User: How can a nanobody grip a site where greasy side chains lie among charged and polar ones? The target is a cupin from Alphaproteobacteria, possibly one domain of a larger protein.

Target sequence: MNTDAFQKAAEAEGYKIDEPNSLSPNKHNAEHTHPFDAMVMVLEGEITIGCAGEDTTYGPGDSCTMAAETPHTETVGSEGVTLLVARR

Starting nanobody: EVQLVESGGGLVQPGGSLRLSCTTSTSLLSINVMGWYRQAPGKQRELVASILITGRTYYADSMKGRFTISRDNARNTVFLEMNNLTTEDTAVYYCNARFLGNMFEITEYWGQGTQVTVSS

Predicted starting complex, target first:
Amino acid sequence: MNTDAFQKAAEAEGYKIDEPNSLSPNKHNAEHTHPFDAMVMVLEGEITIGCAGEDTTYGPGDSCTMAAETPHTETVGSEGVTLLVARR
Amino acid sequence: EVQLVESGGGLVQPGGSLRLSCTTSTSLLSINVMGWYRQAPGKQRELVASILITGRTYYADSMKGRFTISRDNARNTVFLEMNNLTTEDTAVYYCNARFLGNMFEITEYWGQGTQVTVSS
Repeated sequence: MNTDAFQKAAEAEGYKIDEPNSLSPNKHNAEHTHPFDAMVMVLEGEITIGCAGEDTTYGPGDSCTMAAETPHTETVGSEGVTLLVARR
Repeated sequence: EVQLVESGGGLVQPGGSLRLSCTTSTSLLSINVMGWYRQAPGKQRELVASILITGRTYYADSMKGRFTISRDNARNTVFLEMNNLTTEDTAVYYCNARFLGNMFEITEYWGQGTQVTVSS
């Protein structure tokens, strides 16, 4: 998985990139928010993010941006998910 | 609430090998990321290696090929095998457990560290 474009974009916009993390298979997280802007890239597995009544499934190579205080849900696929997270 | 106990550090000659162990007070199957970090005198703590709940491993570029992270889920133990050690590997090595409540919510626990000294 080539992450260079994601990392360069995040750094150009003032984000700090975390080390890779994984969420447990089949984990379900109810609606929540976070007080920072975030960018997320999926490295392995899948995660479905629900926002504003719409569910979107992200797989390897997919990325998204979430502004601070944006309500969302998370549902982790059966193989788990490995993510790069950037926050500012 | 979660305890991590490192062992296996010590004094070793250049070119030598050591195996570090980290035993956790809770099941490795409930921990999202296990990691080894190190801190040399006057330097910032740095990642050495991590093993994710999925089994995927990551290594810092400078350790690649010399260090191997592995785990024994039945014994709640994570290992760091270190080969071809040099004096630049001298540091306190820390075990780290990371729990993720969601994509952004992280809780970390650290061991007390084990000293590795590479000297002739």

Advisor: It has to cover nonpolar surface while finding partners for any polar groups it buries. All structures and outcomes here are computed, with none measured by experiment. Numbering runs sequentially along each chain, without an antibody scheme.

User: Mutations are all in the binder, each variant built on the running best. What does Asn102 to Arg do in CDR3?

Advisor: Asn102 rests against the target's Asn29 and His32. The variant ranks far worse, and no reliable binding pose emerges, so the cause is unclear.

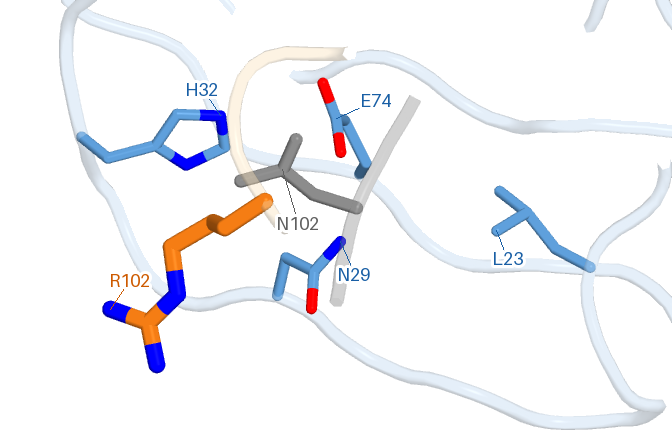
Asn102 to Arg near the target's Asn29 and His32, with the old side chain gray, the new one orange and target residues blue. Here and below, any dashes link polar atoms that lie close in one sampled model; the discussion ignores those that don't recur across predictions.

User: And Arg56 to Tyr, in CDR2?

Advisor: Arg56 forms a salt bridge with the target's Glu44. Tyrosine comes out ahead in the prediction and joins the running best. It lies against Glu44 and Thr82, while the binder's Thr54 gains a hydrogen bond to Thr82. A broad ring may be worth more here than a charge pair competing with water.

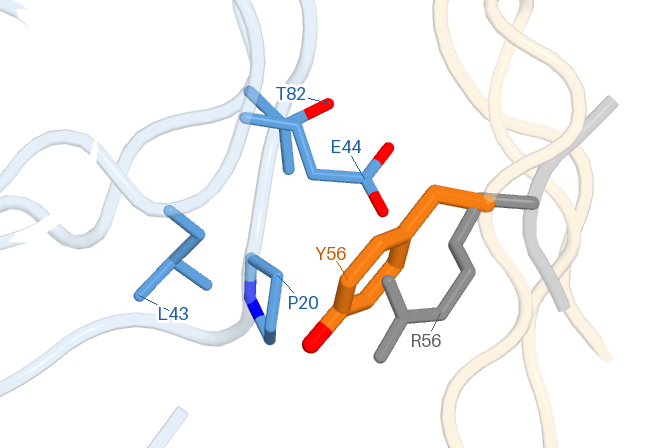
Arg56 to Tyr beside the target's Glu44 and Thr82.

User: What about Leu100 to Gln with Phe104 to Thr?

Advisor: In CDR3, Leu100 touches the target's Asn21 and Leu23, while Phe104 sits among residues including His34, Phe36 and Val85. The pair ranks worse. Gln100 keeps its neighbors and hydrogen-bonds to Asn21, but Thr104 reaches only Phe36. The lost ring is the likelier cause, though the mutations are not separated.

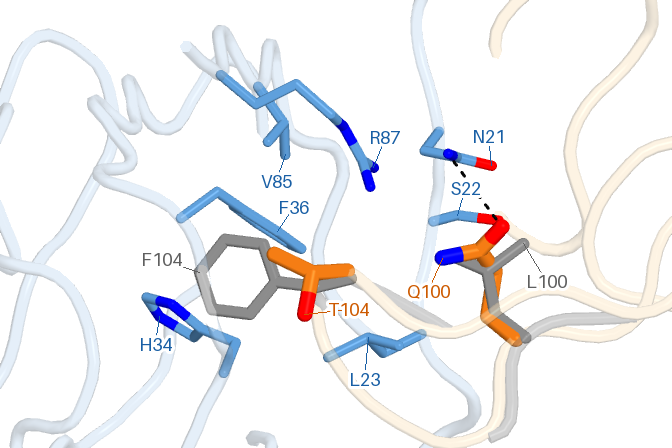
Leu100 to Gln and Phe104 to Thr, with the target's Asn21, Leu23 and Phe36.

User: Val33 to Ile with Gly101 to Gln?

Advisor: Val33, in CDR1, meets the target's Asn21, and Gly101's backbone hydrogen-bonds to the target's Lys27 and Asn29. This variant falls far behind in the prediction. Those contacts survive, but the binder's Arg98 loses its bonds to Asp18 and Asn21. Added bulk may disturb it, though neither mutation can be singled out.

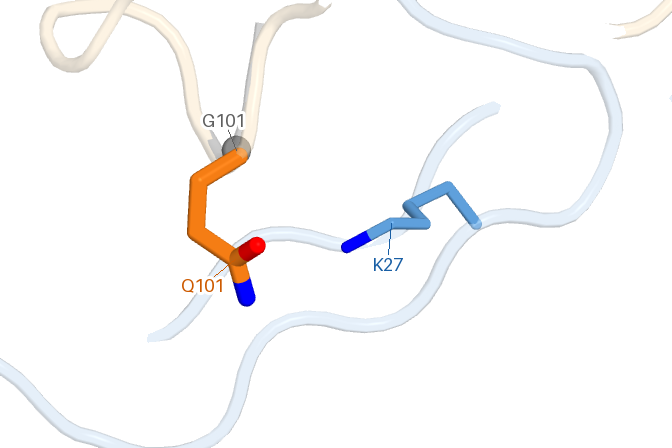
Gly101 to Gln near the target's Lys27.

User: How does Met103 to Ile fare?

Advisor: Met103 reaches among the target's Val40, Ile47, Ile49 and Leu83, and its backbone hydrogen-bonds to Glu74. Isoleucine ranks worse. It touches Leu23, Leu83 and Val85 and loses that bond. A shorter, branched side chain probably cannot follow methionine into the pocket.

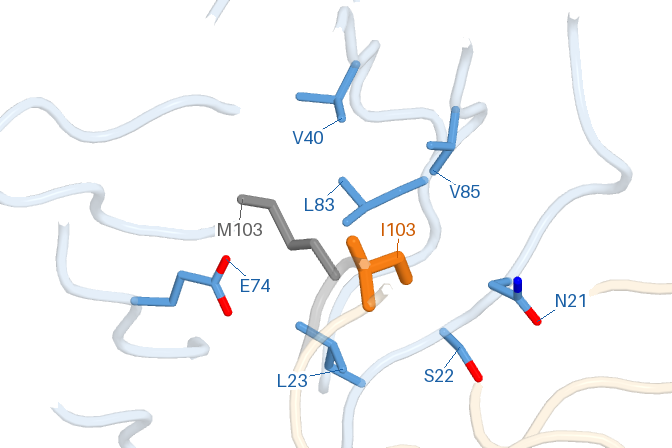
Met103 to Ile among the target's Leu23, Val40, Leu83 and Val85.

User: Asn32 to Phe with Tyr56 to Leu?

Advisor: Asn32, in CDR1, hydrogen-bonds to the target's Ser24 and the backbone of Ser22; Tyr56 covers Glu44 and Thr82. Together they rank far worse, with no dependable pose. Losing either the polar amide or the ring could be responsible.

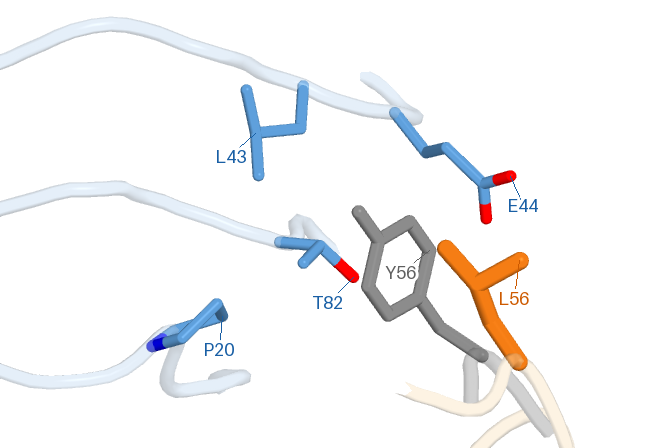
Tyr56 to Leu, overlaid on the earlier pose, near the target's Glu44 and Thr82.

User: What of Asn102 to Arg with Tyr56 in place?

Advisor: Asn102 now touches only the target's His32. The variant lands far behind in the prediction, again without a trustworthy pose to explain why.

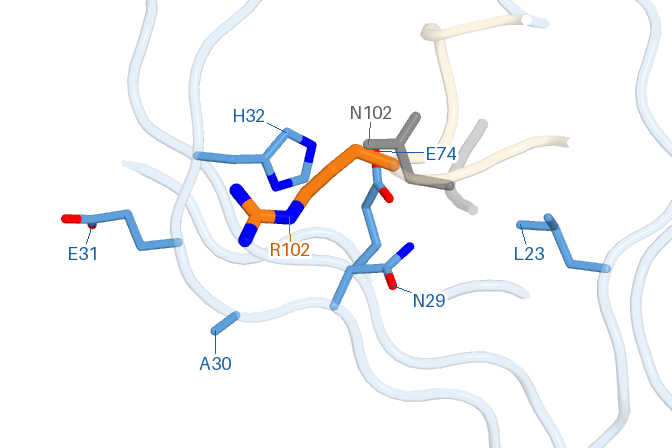
Asn102 to Arg near the target's Asn29, His32 and Glu74.

User: Leu52 to His, in CDR2?

Advisor: Leu52 lies along the target's Pro20, Asn21, Ser22 and Thr82. Histidine ranks better and is carried forward. It keeps those neighbors and adds a hydrogen bond to Ser22. A ring that both covers surface and offers a polar nitrogen plausibly suits this partly polar stretch.

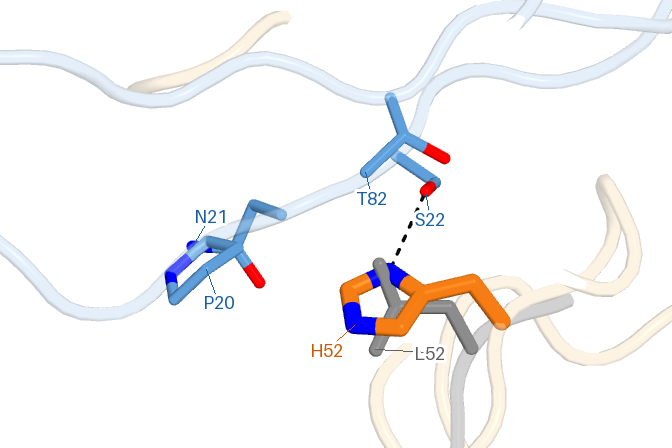
Leu52 to His beside the target's Pro20, Asn21, Ser22 and Thr82.

User: And next door, Ile53 to Leu?

Advisor: Ile53 leans on the target's Pro25. The ranking is essentially unchanged, so isoleucine stays. Leucine touches Ser24 instead, apparently trading one small contact for another.

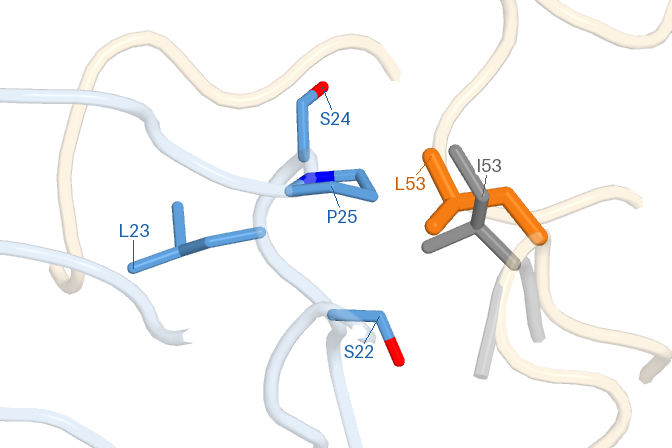
Ile53 to Leu near the target's Ser24 and Pro25.

User: Gly55 to Pro with Asn102 to Arg?

Advisor: Gly55, in CDR2, has no stable contact, and Asn102 now only grazes the target's Leu23, Asn29 and Glu74. The pair comes out ahead in the prediction, and both enter the running best. Pro55 meets Glu44, Arg102 lies against Asn29 and His32, and the binder's Met103 regains its backbone bond to Glu74. Proline may stiffen its loop, but credit cannot be divided. Given arginine's earlier results, its effect seems to depend on the rest of the binder.

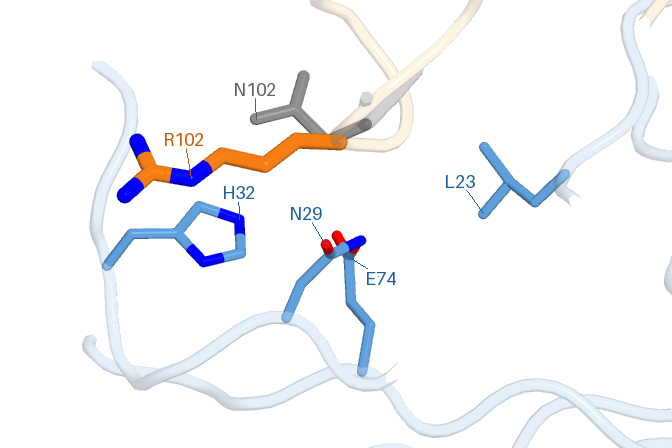
Asn102 to Arg with the target's Leu23, Asn29, His32 and Glu74.

User: Phe104 to Leu with Ile106 to Thr?

Advisor: Phe104 nestles among the target's His34, Phe36, Ala38, Val85 and Arg87, while Ile106, also in CDR3, just brushes Asn21. This combination ranks worse. Leu104 retains only Phe36 and Val85, and Thr106 remains marginal, which suggests an underfilled pocket.

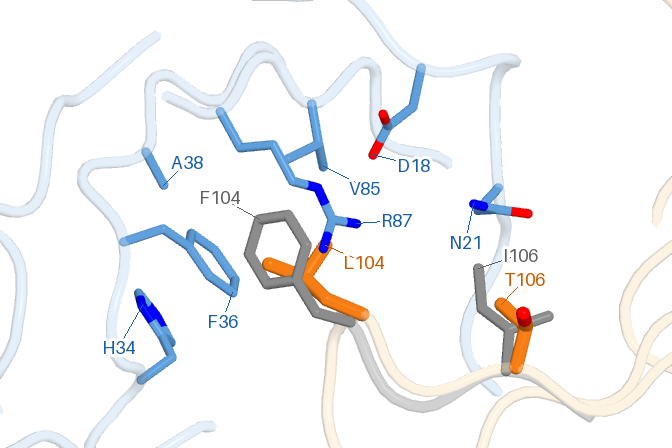
Phe104 to Leu and Ile106 to Thr, with the target's Asn21, Phe36 and Val85.

User: Phe104 to Arg?

Advisor: Replacing the ring beside the target's His34, Phe36 and Arg87 puts the variant far behind in the prediction. Arg104 finds no lasting contact, and the binder shifts. A positive charge is probably unwelcome in a largely nonpolar pocket bordered by Arg87.

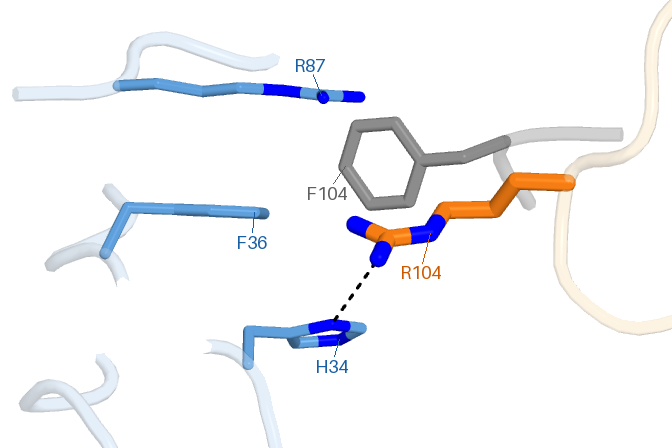
Phe104 to Arg, with the earlier binder overlaid on the variant's pose, near the target's His34, Phe36 and Arg87.

User: And Phe104 to Leu by itself?

Advisor: The same ring is removed from the same pocket, now with Ile106 intact. The variant ranks far worse. Leu104 holds only the target's Val85, so hydrophobicity without the broad ring seems insufficient. The contacts do not clearly explain the milder loss alongside Thr106.

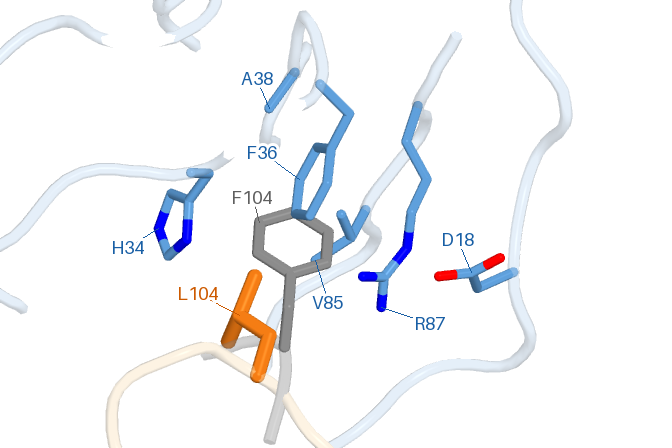
Phe104 to Leu among the target's His34, Phe36, Val85 and Arg87.

User: What happens with Met103 to Phe?

Advisor: Met103 currently contacts the target's Val40, Glu74, Leu83 and Val85. Phenylalanine comes out behind in the prediction. It sits outside that pocket, against Asn29 and His32, and the backbone bond to Glu74 disappears. As with isoleucine, methionine's slender flexibility appears hard to replace.

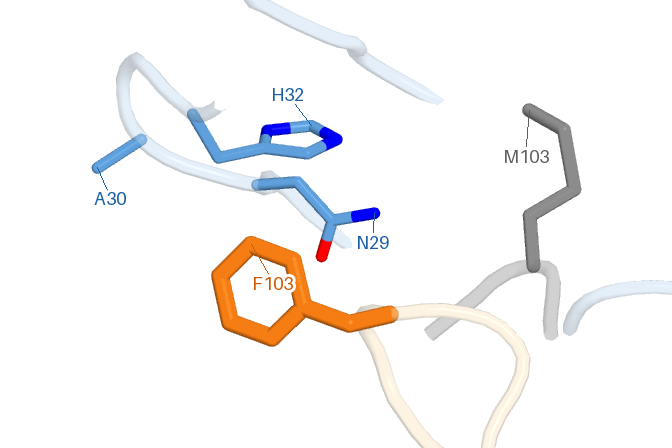
Met103 to Phe, with the earlier binder overlaid on the variant's pose, near the target's Asn29 and His32.

User: Asn32 to Asp with Gly101 to Arg?

Advisor: Asn32 hydrogen-bonds to the target's Ser22 and Ser24, and Gly101's backbone to Asn29. The prediction comes out about level, and neither mutation is kept. Asp32 loses its bonds, while Arg101 preserves the backbone one. New contacts from the binder's Val33, His52 and Ile53 may compensate.

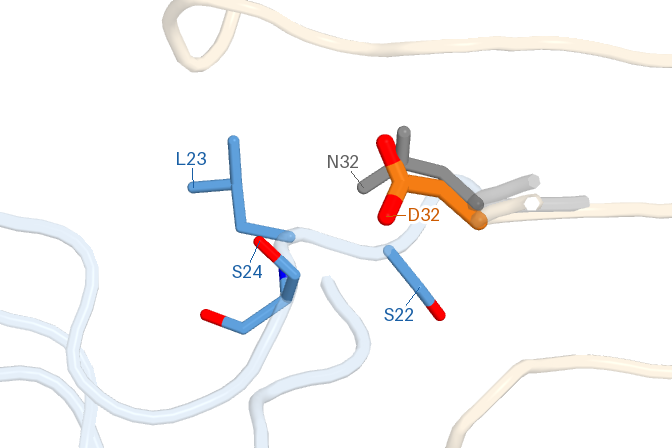
Asn32 to Asp beside the target's Ser22, Leu23 and Ser24.

User: Tyr56 to His?

Advisor: Tyr56 now spans the target's Pro20, Leu43, Glu44 and Thr82. Histidine ranks worse. It keeps only Thr82, and the binder's Pro55 loses Glu44. The smaller ring probably cannot cover this patch.

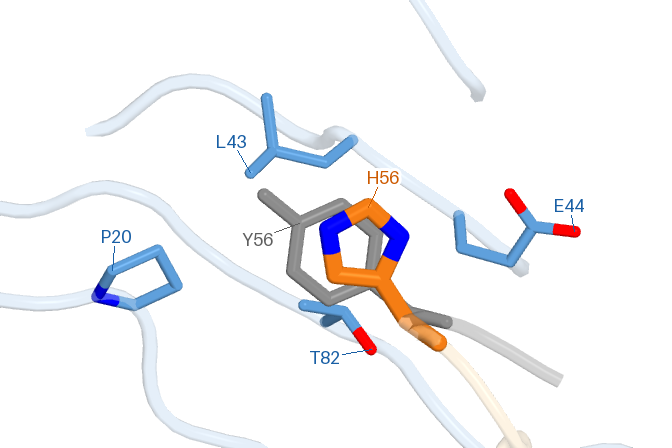
Tyr56 to His with the target's Pro20, Leu43, Glu44 and Thr82.

User: Arg98 to Pro, at the base of CDR3?

Advisor: Arg98 forms a salt bridge with the target's Glu19 and a hydrogen bond to Asn21. Proline leaves the design far behind in the prediction. It scarcely reaches Glu19, which the binder's framework Tyr37 also loses. The missing polar bonds are a likely cause, and proline may distort the backbone too.

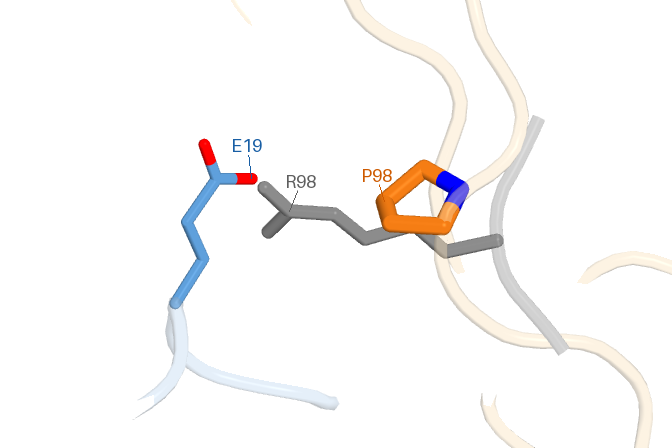
Arg98 to Pro, with the earlier binder overlaid on the variant's pose, near the target's Glu19.

User: His52 to Thr?

Advisor: His52 lies along the target's Pro20, Asn21 and Ser22, hydrogen-bonding to the serine. Threonine ranks far worse. It keeps that bond but loses Pro20, and the binder moves, breaking its Asn32 bond to Ser24. Bulk, which leucine also supplied, seems to matter alongside hydrogen bonding.

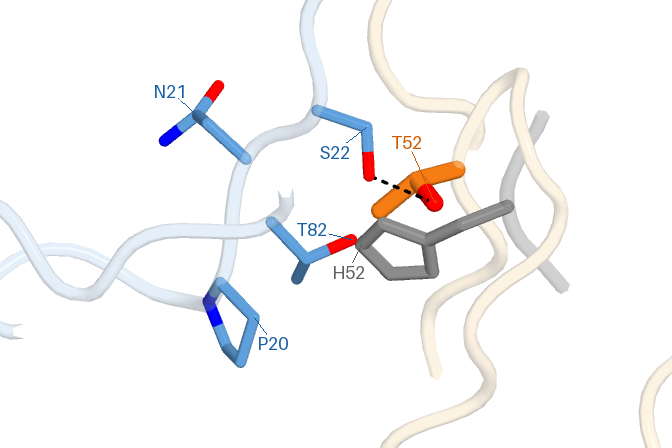
His52 to Thr beside the target's Pro20, Asn21 and Ser22.

User: Arg98 to Ile with Arg102 to Glu?

Advisor: Arg98 bonds to the target's Glu19 and Asn21, while Arg102 rests on Asn29 and His32. The pair comes out far behind in the prediction, and no credible pose is found. Swapping positive charge for neutral and negative groups near an acidic surface may be costly, but neither mutation is isolated.

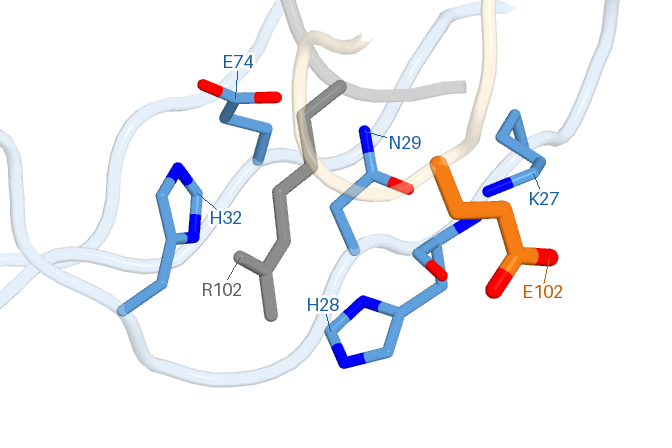
Arg102 to Glu, overlaid on the earlier pose, near the target's Asn29, His32 and Glu74.

User: Which design is best overall?

Advisor: The one carrying Leu52 to His, Gly55 to Pro, Arg56 to Tyr and Asn102 to Arg. It ranks far better than the start, with a confidently predicted interface, though real binding is unknown.

Final sequence: EVQLVESGGGLVQPGGSLRLSCTTSTSLLSINVMGWYRQAPGKQRELVASIHITPYTYYADSMKGRFTISRDNARNTVFLEMNNLTTEDTAVYYCNARFLGRMFEITEYWGQGTQVTVSS

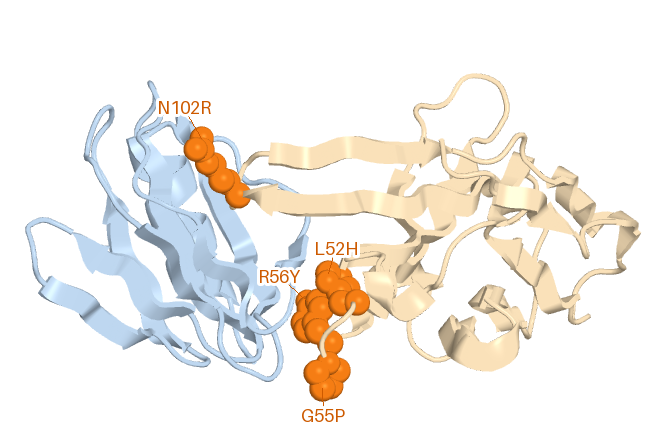
The final complex, with the target pale blue, the binder pale orange and side chains that differ from the start as orange spheres.

User: So what does this target want from a binder?

Advisor: In CDR3, the predictions favor a flexible methionine at 103, reaching the target's Val40, Leu83 and Val85, and a phenylalanine at 104 beside His34 and Phe36. They also favor arginine at 98, paired with the target's Glu19 and Asn21.

In CDR2, they favor a hydrogen-bonding ring at 52 against the target's Pro20 to Ser22, and a broad tyrosine at 56 across Leu43, Glu44 and Thr82. Pro55 and Arg102 are supported only together, with His52 and Tyr56 present. Position 53 accepts isoleucine or leucine.

They argue against smaller or charged side chains at 104, branched or aromatic ones at 103, proline at 98, and shrinking the rings at 52 or 56.